# Design review: a minibinder against a Microgenomates group transcriptional repressor

The target is a transcriptional repressor from the Microgenomates group.

Target sequence: MTKIGIRYTKPRKLVFEALAHYSKPVSVAEINYYLKNKIDLSSIYRTLELMKKSNIAEETEFGDGKKRYELISEKGHHHHLICENCGDIEDIKMKEDELLNKVKTKSKFAIKKHKLEFFGLCPNCQ

Starting binder sequence: NNEEEAEAIIDEFLEEIDKAIDEGAPRAAIEAIMERYMEKMKGAGPLERMFFRLLLFEVKEWLKAQ

Predicted complex (target, then binder):
């Protein structure tokens, strides 16, 4: 523990728990709010960088200038509905196999990744 | 319950790794510990397995630095 720094797992566990608590991508400010200042911001940033390097978390930007983070699910990708008026984000699960298969019938590309987000108005902003 | 069992397995992993490092165990011994606990964690929930993968990544990075 002391030789490899695993004894300092408190920031890792806390940030992991914060991301697991939310069902949507969240900003550093939201992570810090959930953790109630139990660890400093620099520790949150360092932990997020580690989680990105290890492919445990993904960093996303939705065009509002804020970086957001979420855990990478083993069961597949989540897609997002973003309200253009208030910035509300809703998570939506989709069957990606059918979409990807349709793309593959039209292209011989070796597809490595894709992004899909939907923009509109949440119910409260309609 | 399964969550408490997974947390106990993770704690055992960290203790075994820490002991092996303190004793100067060779790389192969540390890798064997990682493989054994990967098997023990297959029955754990998704979140516990993800947290374990982060810990494995840290041990692997430490091994690279040796």
């Amino acid at each position: 523990m002391t030789k490899i720094g695993i004894r300092y797992t408190k920031p890792r566990k806390l940030v992991f728990e914060a991301l697991a608590h939310y069902s949507k991508p969240v900003s550093v400010a939201e992570i810090n709010y959930y953790l109630k200042n139990k660890i400093d911001l620099s520790s949150i940033y360092r932990t997020l960088e580690l989680m990105k390097k290890s492919n445990i978390a993904e960093e996303t930007e939705f065009g509002d200038g804020k970086k957001r983070y979420e855990l990478i699910s083993e069961k597949g990708h989540h897609h997002h509905l973003i309200c253009e008026n208030c910035g509300d984000i809703e998570d939506i699960k989709m069957k990606e196999d059918e979409l990807l298969n349709k793309v593959k019938t039209k292209s011989k590309f070796a597809i490595k990744k894709h992004k899909l987000e939907f923009f509109g108005l949440c119910p409260n902003c309609q | 319950n399964n969550e408490e069992e997974a947390e106990a397995i993770i704690d055992e992993f960290l203790e075994e790794i820490d002991k092996a490092i303190d004793e100067g165990a060779p790389r192969a011994a540390i890798e064997a510990i990682m493989e054994r606990y990967m098997e023990k964690m297959k029955g754990a929930g998704p979140l516990e397995r993800m947290f374990f993968r982060l810990l494995l990544f840290e041990v692997k990075e430490w091994l690279k630095a040796q």

All structures and outcomes here are computed rather than measured, with each effect judged at the predicted binding interface.

## Asp18 to Phe, Leu47 to His and Leu54 to Phe

With Asp18 changed to Phe, Leu47 to His and Leu54 to Phe, the binder is predicted to bind about as well as the starting design, which remains the reference. His47 and Phe54 keep their predecessors' target partners, while Phe18 trades a glancing contact with target Thr2 for packing against Gly5. Binder Met50 gains target Ile56, but binder Phe57 and Glu58 lose target Leu50, so gains and losses may cancel.

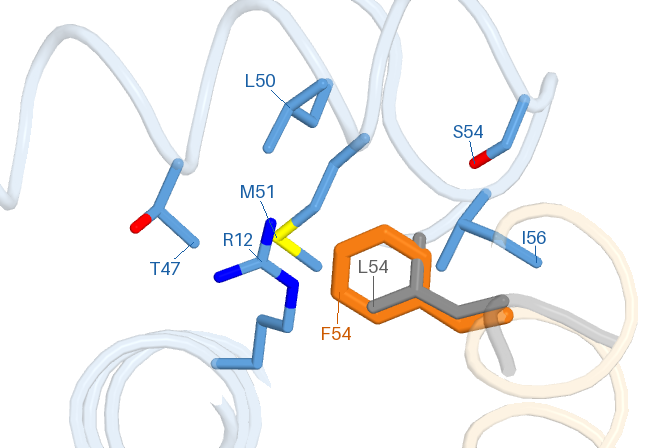
Binder Leu54 to Phe, with the old side chain gray, the new one orange, and target residues including Arg12, Leu50, Met51 and Ile56 blue. Each close-up shows one of several predicted models, with close polar atoms joined by dashes; the text follows the consensus of the predictions, so the two can differ.

## Ile17 to Tyr, Arg49 to Lys and Leu54 to Ser

Modeling suggests that, on changing Ile17 to Tyr, Arg49 to Lys and Leu54 to Ser, the binder loses much of its affinity, and no reliable complex emerges. In the reference, Ile17 grazes target Ile4, Arg49 forms a salt bridge with target Glu74, and Leu54 sits among target Arg12, Leu50, Met51 and Ile56. A small, polar serine in that largely hydrophobic patch is a plausible cause, though it is not tested alone.

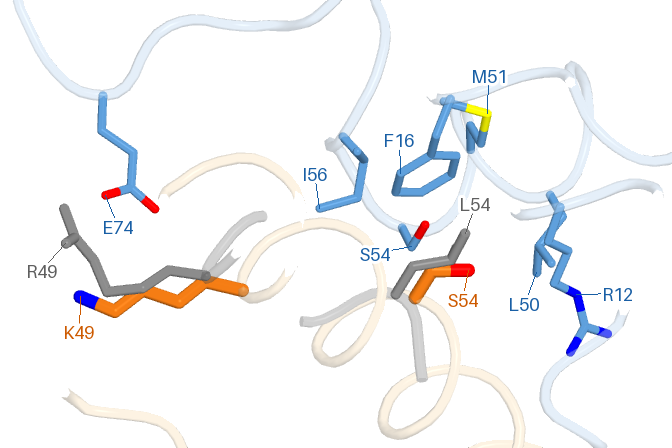
Binder Leu54 to Ser and Arg49 to Lys, with target Arg12, Leu50, Met51, Ile56 and Glu74.

## Leu14 to Ile and Leu47 to Ala

Carrying Leu14 to Ile and Leu47 to Ala, the binder is predicted to bind worse than the reference and cannot be placed with confidence. Leu14, in the binder's first helix, only brushes target Ile6, whereas Leu47, in its third, rests against target Phe16 and Ala20. Alanine may be too short to cover that surface, but either change could contribute.

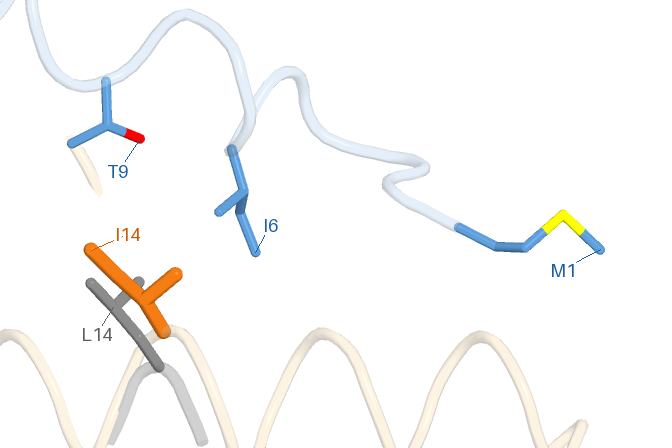
Binder Leu14 to Ile, with target Met1, Ile6 and Thr9.

## Phe57 to Tyr

As for Phe57 to Tyr, the modeled binder ends up binding about as well as before, and Phe57 stays. Both rings lie against target Leu50, Lys53 and Ser54, so the added hydroxyl appears to be tolerated without offering anything new.

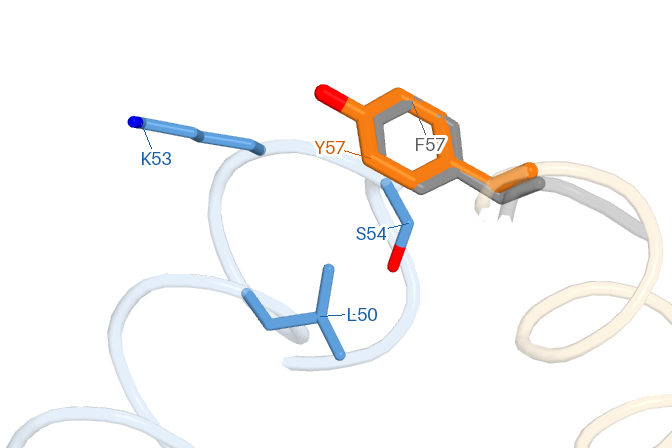
Binder Phe57 to Tyr, with target Leu50, Lys53 and Ser54.

## Met50 to Gln

Modeling suggests that, on changing Met50 to Gln, the binder gains affinity, and this variant becomes the reference. From the third helix, methionine contacts target Phe16 and Leu71. Glutamine keeps Phe16, exchanges Leu71 for Ile56, and hydrogen bonds to the backbone of target Ile56 and Ile72. Both are loop residues, and loops often leave backbone groups free for an amide to pair with. The gain may come from those bonds, the new Ile56 packing, or both.

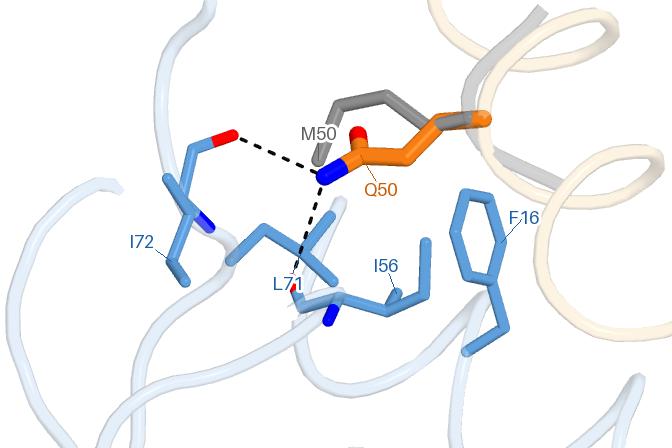
Binder Met50 to Gln, with target Phe16, Ile56, Leu71 and Ile72.

## Gln50 to Leu

Carrying Gln50 to Leu, the binder is expected to bind like the reference, which keeps Gln50. Leucine gives up the backbone hydrogen bonds but holds on to target Phe16 and Ile56 and adds Leu71. Broader hydrophobic packing seems able to compensate for the polar contacts.

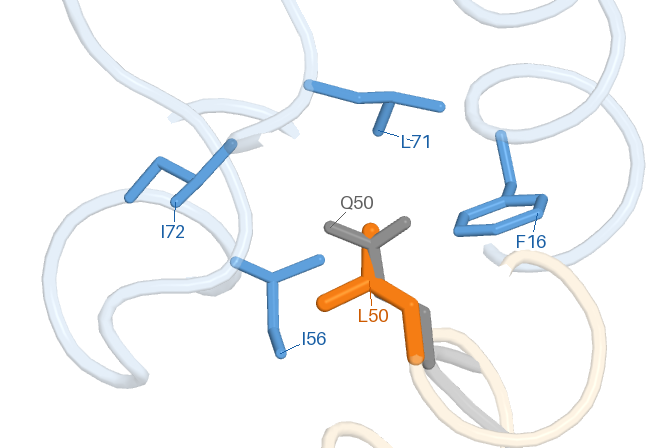
Binder Gln50 to Leu, with target Phe16, Ile56, Leu71 and Ile72.

## Glu15 to Gln and Leu54 to Ile

With Glu15 changed to Gln and Leu54 to Ile, predicted binding ends up far worse, with no dependable placement on the target. Binder Glu15 only skims target Arg7, so suspicion falls on binder Leu54, which is central to the interface. Isoleucine is similarly hydrophobic but branches closer to the backbone, and may fit poorly against target Leu50, Met51 and Ile56. The paired change leaves this unproven.

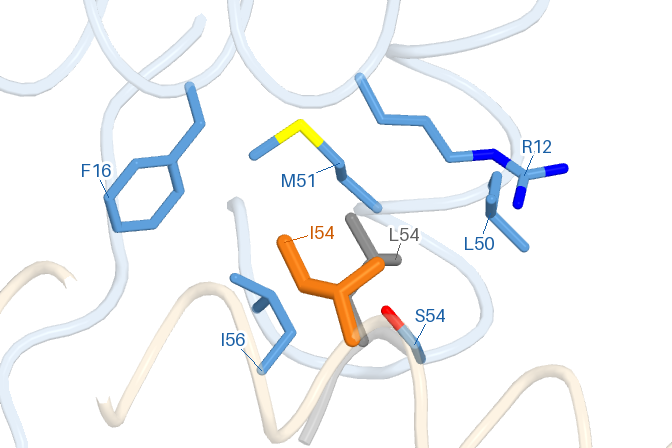
Binder Leu54 to Ile, with target Arg12, Phe16, Leu50, Met51 and Ile56.

## Asp18 to Ser, Phe51 to Asn and Glu58 to Ala

Modeling suggests that changing Asp18 to Ser, Phe51 to Asn and Glu58 to Ala costs a great deal of affinity and leaves the bound arrangement uncertain. In the reference, Asp18 hardly reaches target Arg7, Phe51 covers target Arg12, Lys13 and Phe16, and Glu58 forms a salt bridge with Arg12 while contacting target Ile6 and Leu50. Removing both the ring and the charge around Arg12 may strip away too much, but their shares cannot be separated.

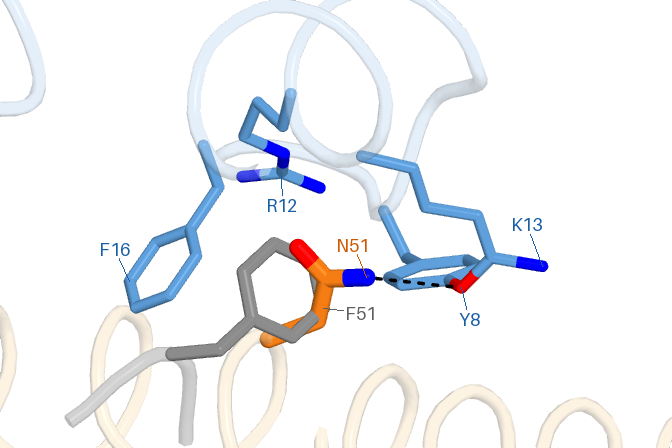
Binder Phe51 to Asn, with target Tyr8, Arg12, Lys13 and Phe16.

## Leu54 to Phe

Carrying Leu54 to Phe alone, the binder is predicted to bind worse than the reference. The ring keeps leucine's partners and also reaches target Thr47, but binder Phe57 and Glu58 lose their packing against target Leu50. In this background, the larger side chain may gain contact at its neighbors' expense.

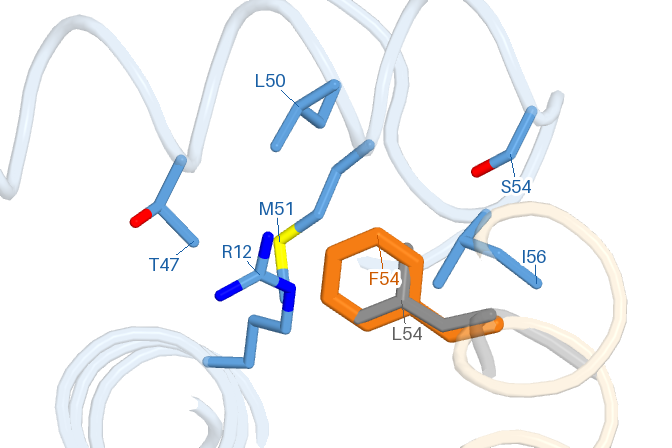
Binder Leu54 to Phe, with target Arg12, Thr47, Leu50, Met51 and Ile56.

## Glu48 to His

As for Glu48 to His, computed binding ends up about the same, and the change is not kept. Although this position is on the third helix, neither side chain makes a lasting contact with the target, which probably explains the indifference.

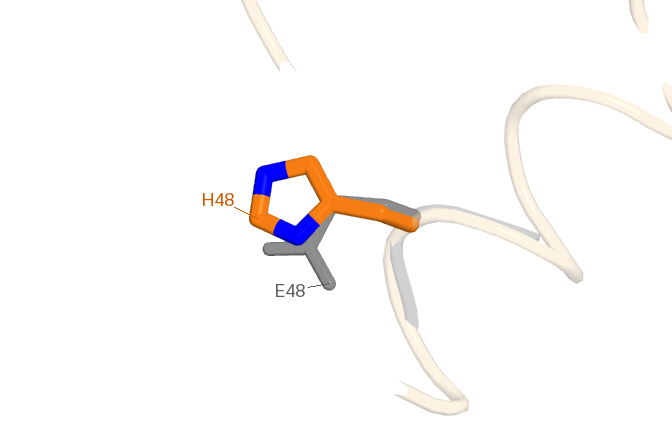
Binder Glu48 to His, with no target residue near enough to draw.

## Phe51 to Trp

Modeling suggests that, on changing Phe51 to Trp, the binder loses affinity. Tryptophan retains target Arg12, Lys13 and Phe16 and adds Thr9, but binder Gln50 loses both its packing and its backbone hydrogen bond with target Ile56. The bulkier ring may be hard to accommodate while the adjacent glutamine holds its contacts.

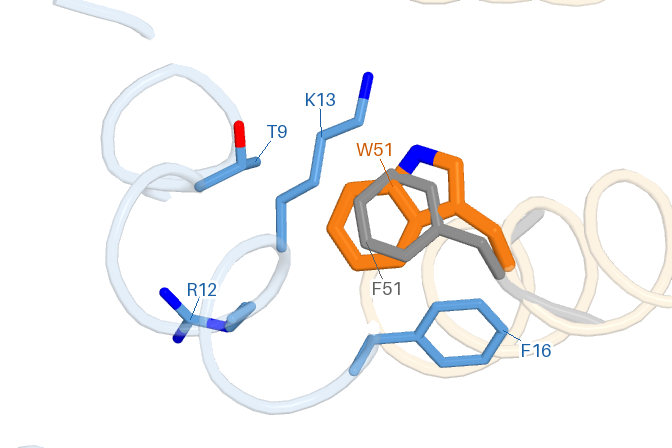
Binder Phe51 to Trp, with target Thr9, Arg12, Lys13 and Phe16.

## Gln50 to Ile and Trp62 to Tyr

Carrying Gln50 to Ile and Trp62 to Tyr, the binder is expected to bind worse than the reference. Isoleucine keeps target Phe16 and Ile56 but loses the hydrogen bonds without reaching Leu71 as leucine does. The smaller Tyr62 only grazes target Ile4, against which tryptophan packs. Either loss could account for the decline.

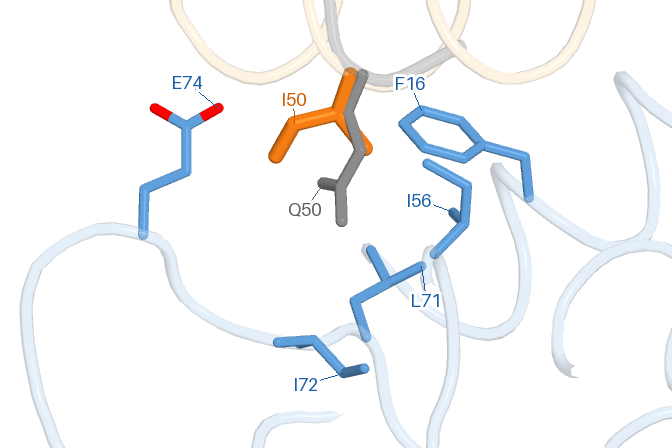
Binder Gln50 to Ile, with target Phe16, Ile56, Leu71 and Ile72.

## Gln50 to Leu, Phe51 to Trp and Leu54 to Phe

With Gln50 changed to Leu, Phe51 to Trp and Leu54 to Phe, the binder ends up with better predicted binding, and all three changes enter the reference. Binder Leu50 contacts target Phe16, Ile56, Leu71 and Ile72, Trp51 keeps the old ring's partners, and Phe54 adds target Ser54. Binder Arg53 gains a hydrogen bond to the backbone of target Asn55, while Glu58 loses target Leu50.

Made singly on the same reference, the first change is neutral and the other two are unfavorable, so the benefit depends on combining them. Perhaps leucine, having no hydrogen bond geometry to satisfy, lets the helix settle where both larger rings fit.

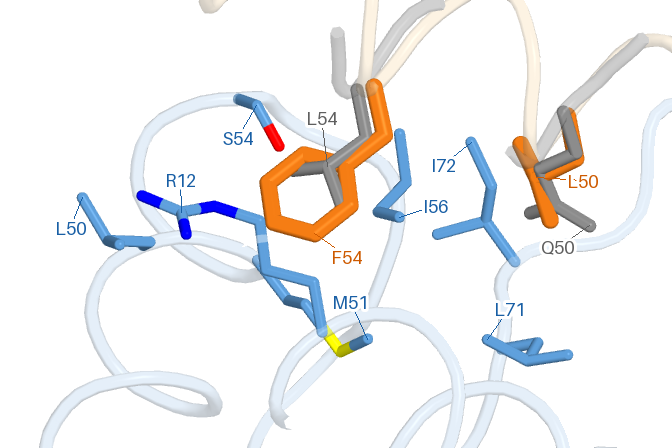
Binder Leu54 to Phe and Gln50 to Leu, with target Leu50, Met51, Ser54, Ile56, Leu71 and Ile72.

## Phe54 to Met and Glu58 to Asp

Modeling suggests that, on changing Phe54 to Met and Glu58 to Asp, the binder loses affinity. Methionine no longer contacts target Met51 or Ser54, although binder Arg53 picks up target Ile56. The shorter Asp58 preserves the salt bridge with target Arg12. Thinner packing at binder position 54 is the more visible explanation, but neither change is isolated.

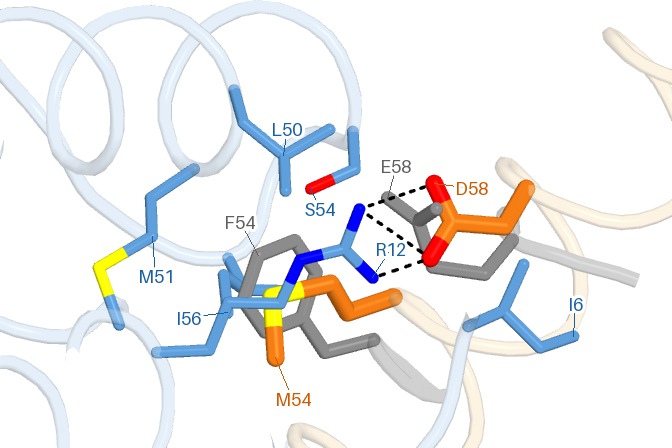
Binder Phe54 to Met and Glu58 to Asp, with target Arg12, Leu50, Met51, Ser54 and Ile56.

## Leu47 to Arg and Val59 to Ala

Carrying Leu47 to Arg and Val59 to Ala, the binder is predicted to bind like the reference, and neither change is adopted. Arg47 still lies against target Phe16 and Ala20, presumably using its hydrocarbon stem in place of leucine. Binder position 59 stays marginal: valine brushes target Ile4, and alanine brushes Ile4 and Ile6.

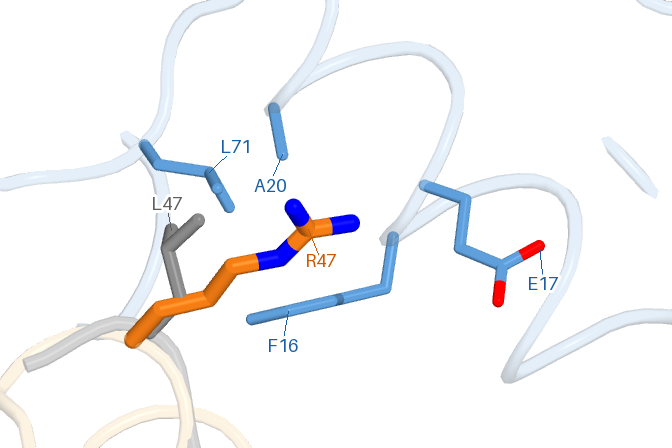
Binder Leu47 to Arg, with target Phe16, Glu17, Ala20 and Leu71.

## Asp18 to Val and Glu58 to Leu

As for Asp18 to Val with Glu58 to Leu, the modeled binder ends up binding better and becomes the reference. Binder position 18 exchanges a hydrogen bond and packing with target Thr2 for packing against Arg7. Leu58 gives up the salt bridge with target Arg12 and only lightly meets target Ile6 and Leu50. Binder Arg53 gains target Ile56, while Phe54 loses target Ser54. These contacts do not readily explain the gain, though nonpolar side chains may cost less to shield from water than the two carboxylates.

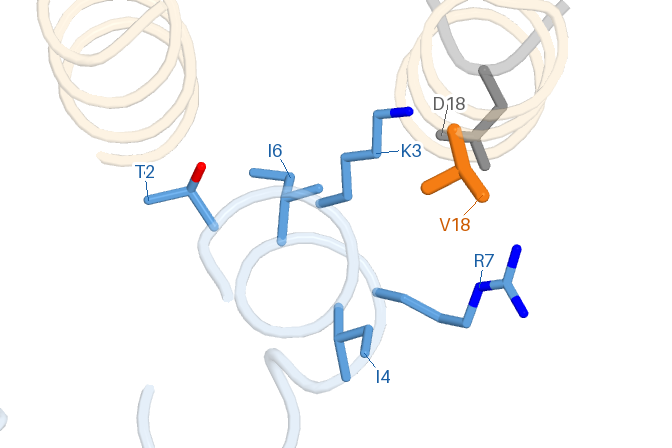
Binder Asp18 to Val, with target Thr2, Ile4, Ile6 and Arg7.

## Arg53 to Gln

Modeling suggests that, on changing Arg53 to Gln, the binder retains its affinity, and the reference keeps arginine. Glutamine still rests against target Ile56, and the backbone hydrogen bond moves from target Asn55 to Ser54. A long polar side chain seems sufficient here, with or without a charge.

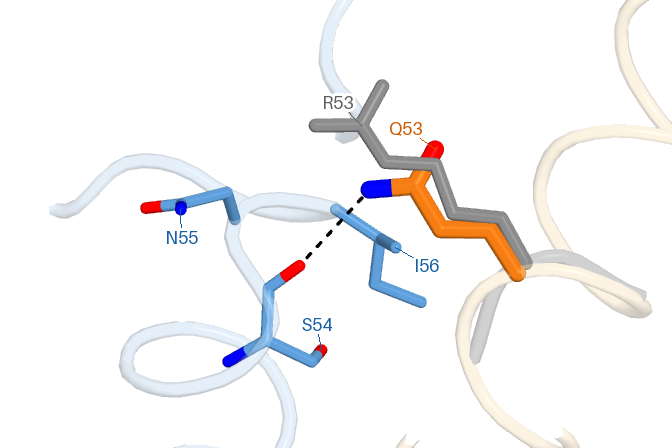
Binder Arg53 to Gln, with target Ser54, Asn55 and Ile56.

## Leu50 to Tyr

Carrying Leu50 to Tyr, the binder is predicted to bind far worse than the reference. Tyrosine keeps target Phe16 and reaches Ile72 and Glu74, hydrogen bonding to the backbone of both, but it abandons Ile56 and Leu71. The long, rigid side chain probably overshoots the hydrophobic site that leucine fills, and the new bonds do not appear to compensate.

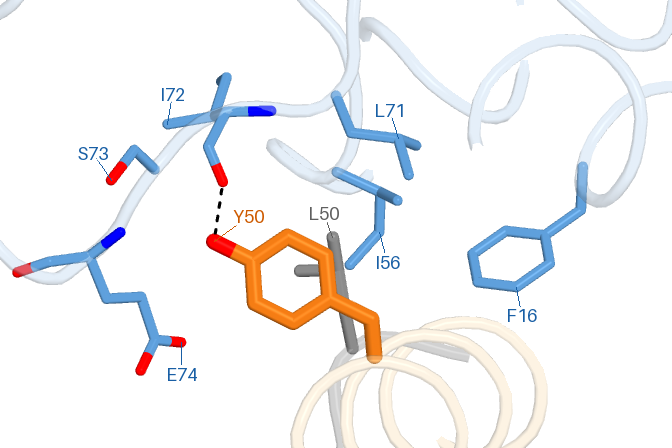
Binder Leu50 to Tyr, with target Phe16, Ile56, Leu71, Ile72 and Glu74.

## The resulting design

The best design overall carries Asp18 to Val, Met50 to Leu, Phe51 to Trp, Leu54 to Phe and Glu58 to Leu. It is predicted to bind far better than the starting design, with a confidently modeled interface.

Final binder sequence: NNEEEAEAIIDEFLEEIVKAIDEGAPRAAIEAIMERYMEKMKGAGPLERLWFRFLLFLVKEWLKAQ

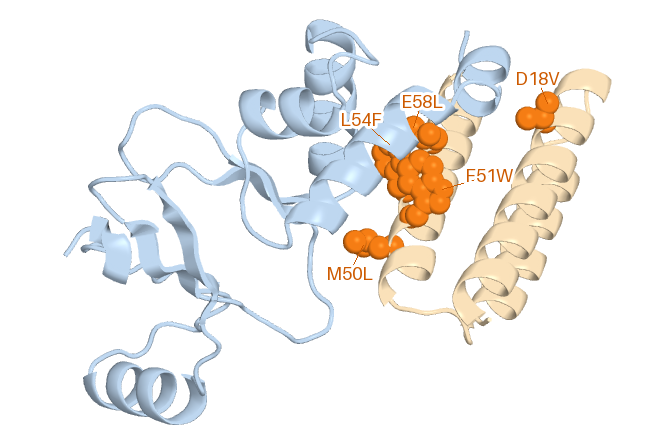
The whole final complex, with the target pale blue, the binder pale orange, and side chains that differ from the start as orange spheres.

## What this target wants from a binder

The predictions favor a hydrophobic face on the binder's third helix. Binder Leu50 fits against target Phe16, Ile56 and Leu71, Trp51 covers target Arg12, Lys13 and Phe16, and Phe54 sits among target Arg12, Leu50, Met51 and Ile56. These three are favored as a set, since either larger ring introduced alone beside Gln50 lowers predicted affinity.

Around that core, the models allow more freedom. Binder position 47 accepts Leu, His or Arg against target Phe16 and Ala20, position 53 accepts Arg or Gln bonded to the target backbone, and position 57 accepts Phe or Tyr. Val18 and Leu58 together are preferred to the acidic pair, even without the salt bridge to target Arg12. The final model also pairs binder Asp22, Arg49 and Glu61 with target Arg7, Glu74 and Lys53, respectively, and sets binder Trp62 against target Lys3, though none of these contacts is tested alone.

The predictions argue most directly against tyrosine at binder position 50. Ser, Ile or Met at 54, Asn at 51, Ala at 47 and Ile at 50 also warrant caution, although each fares poorly in company with other changes. Overall, the models favor core side chains that fit well together over the mere addition of bulk or hydrogen bonds.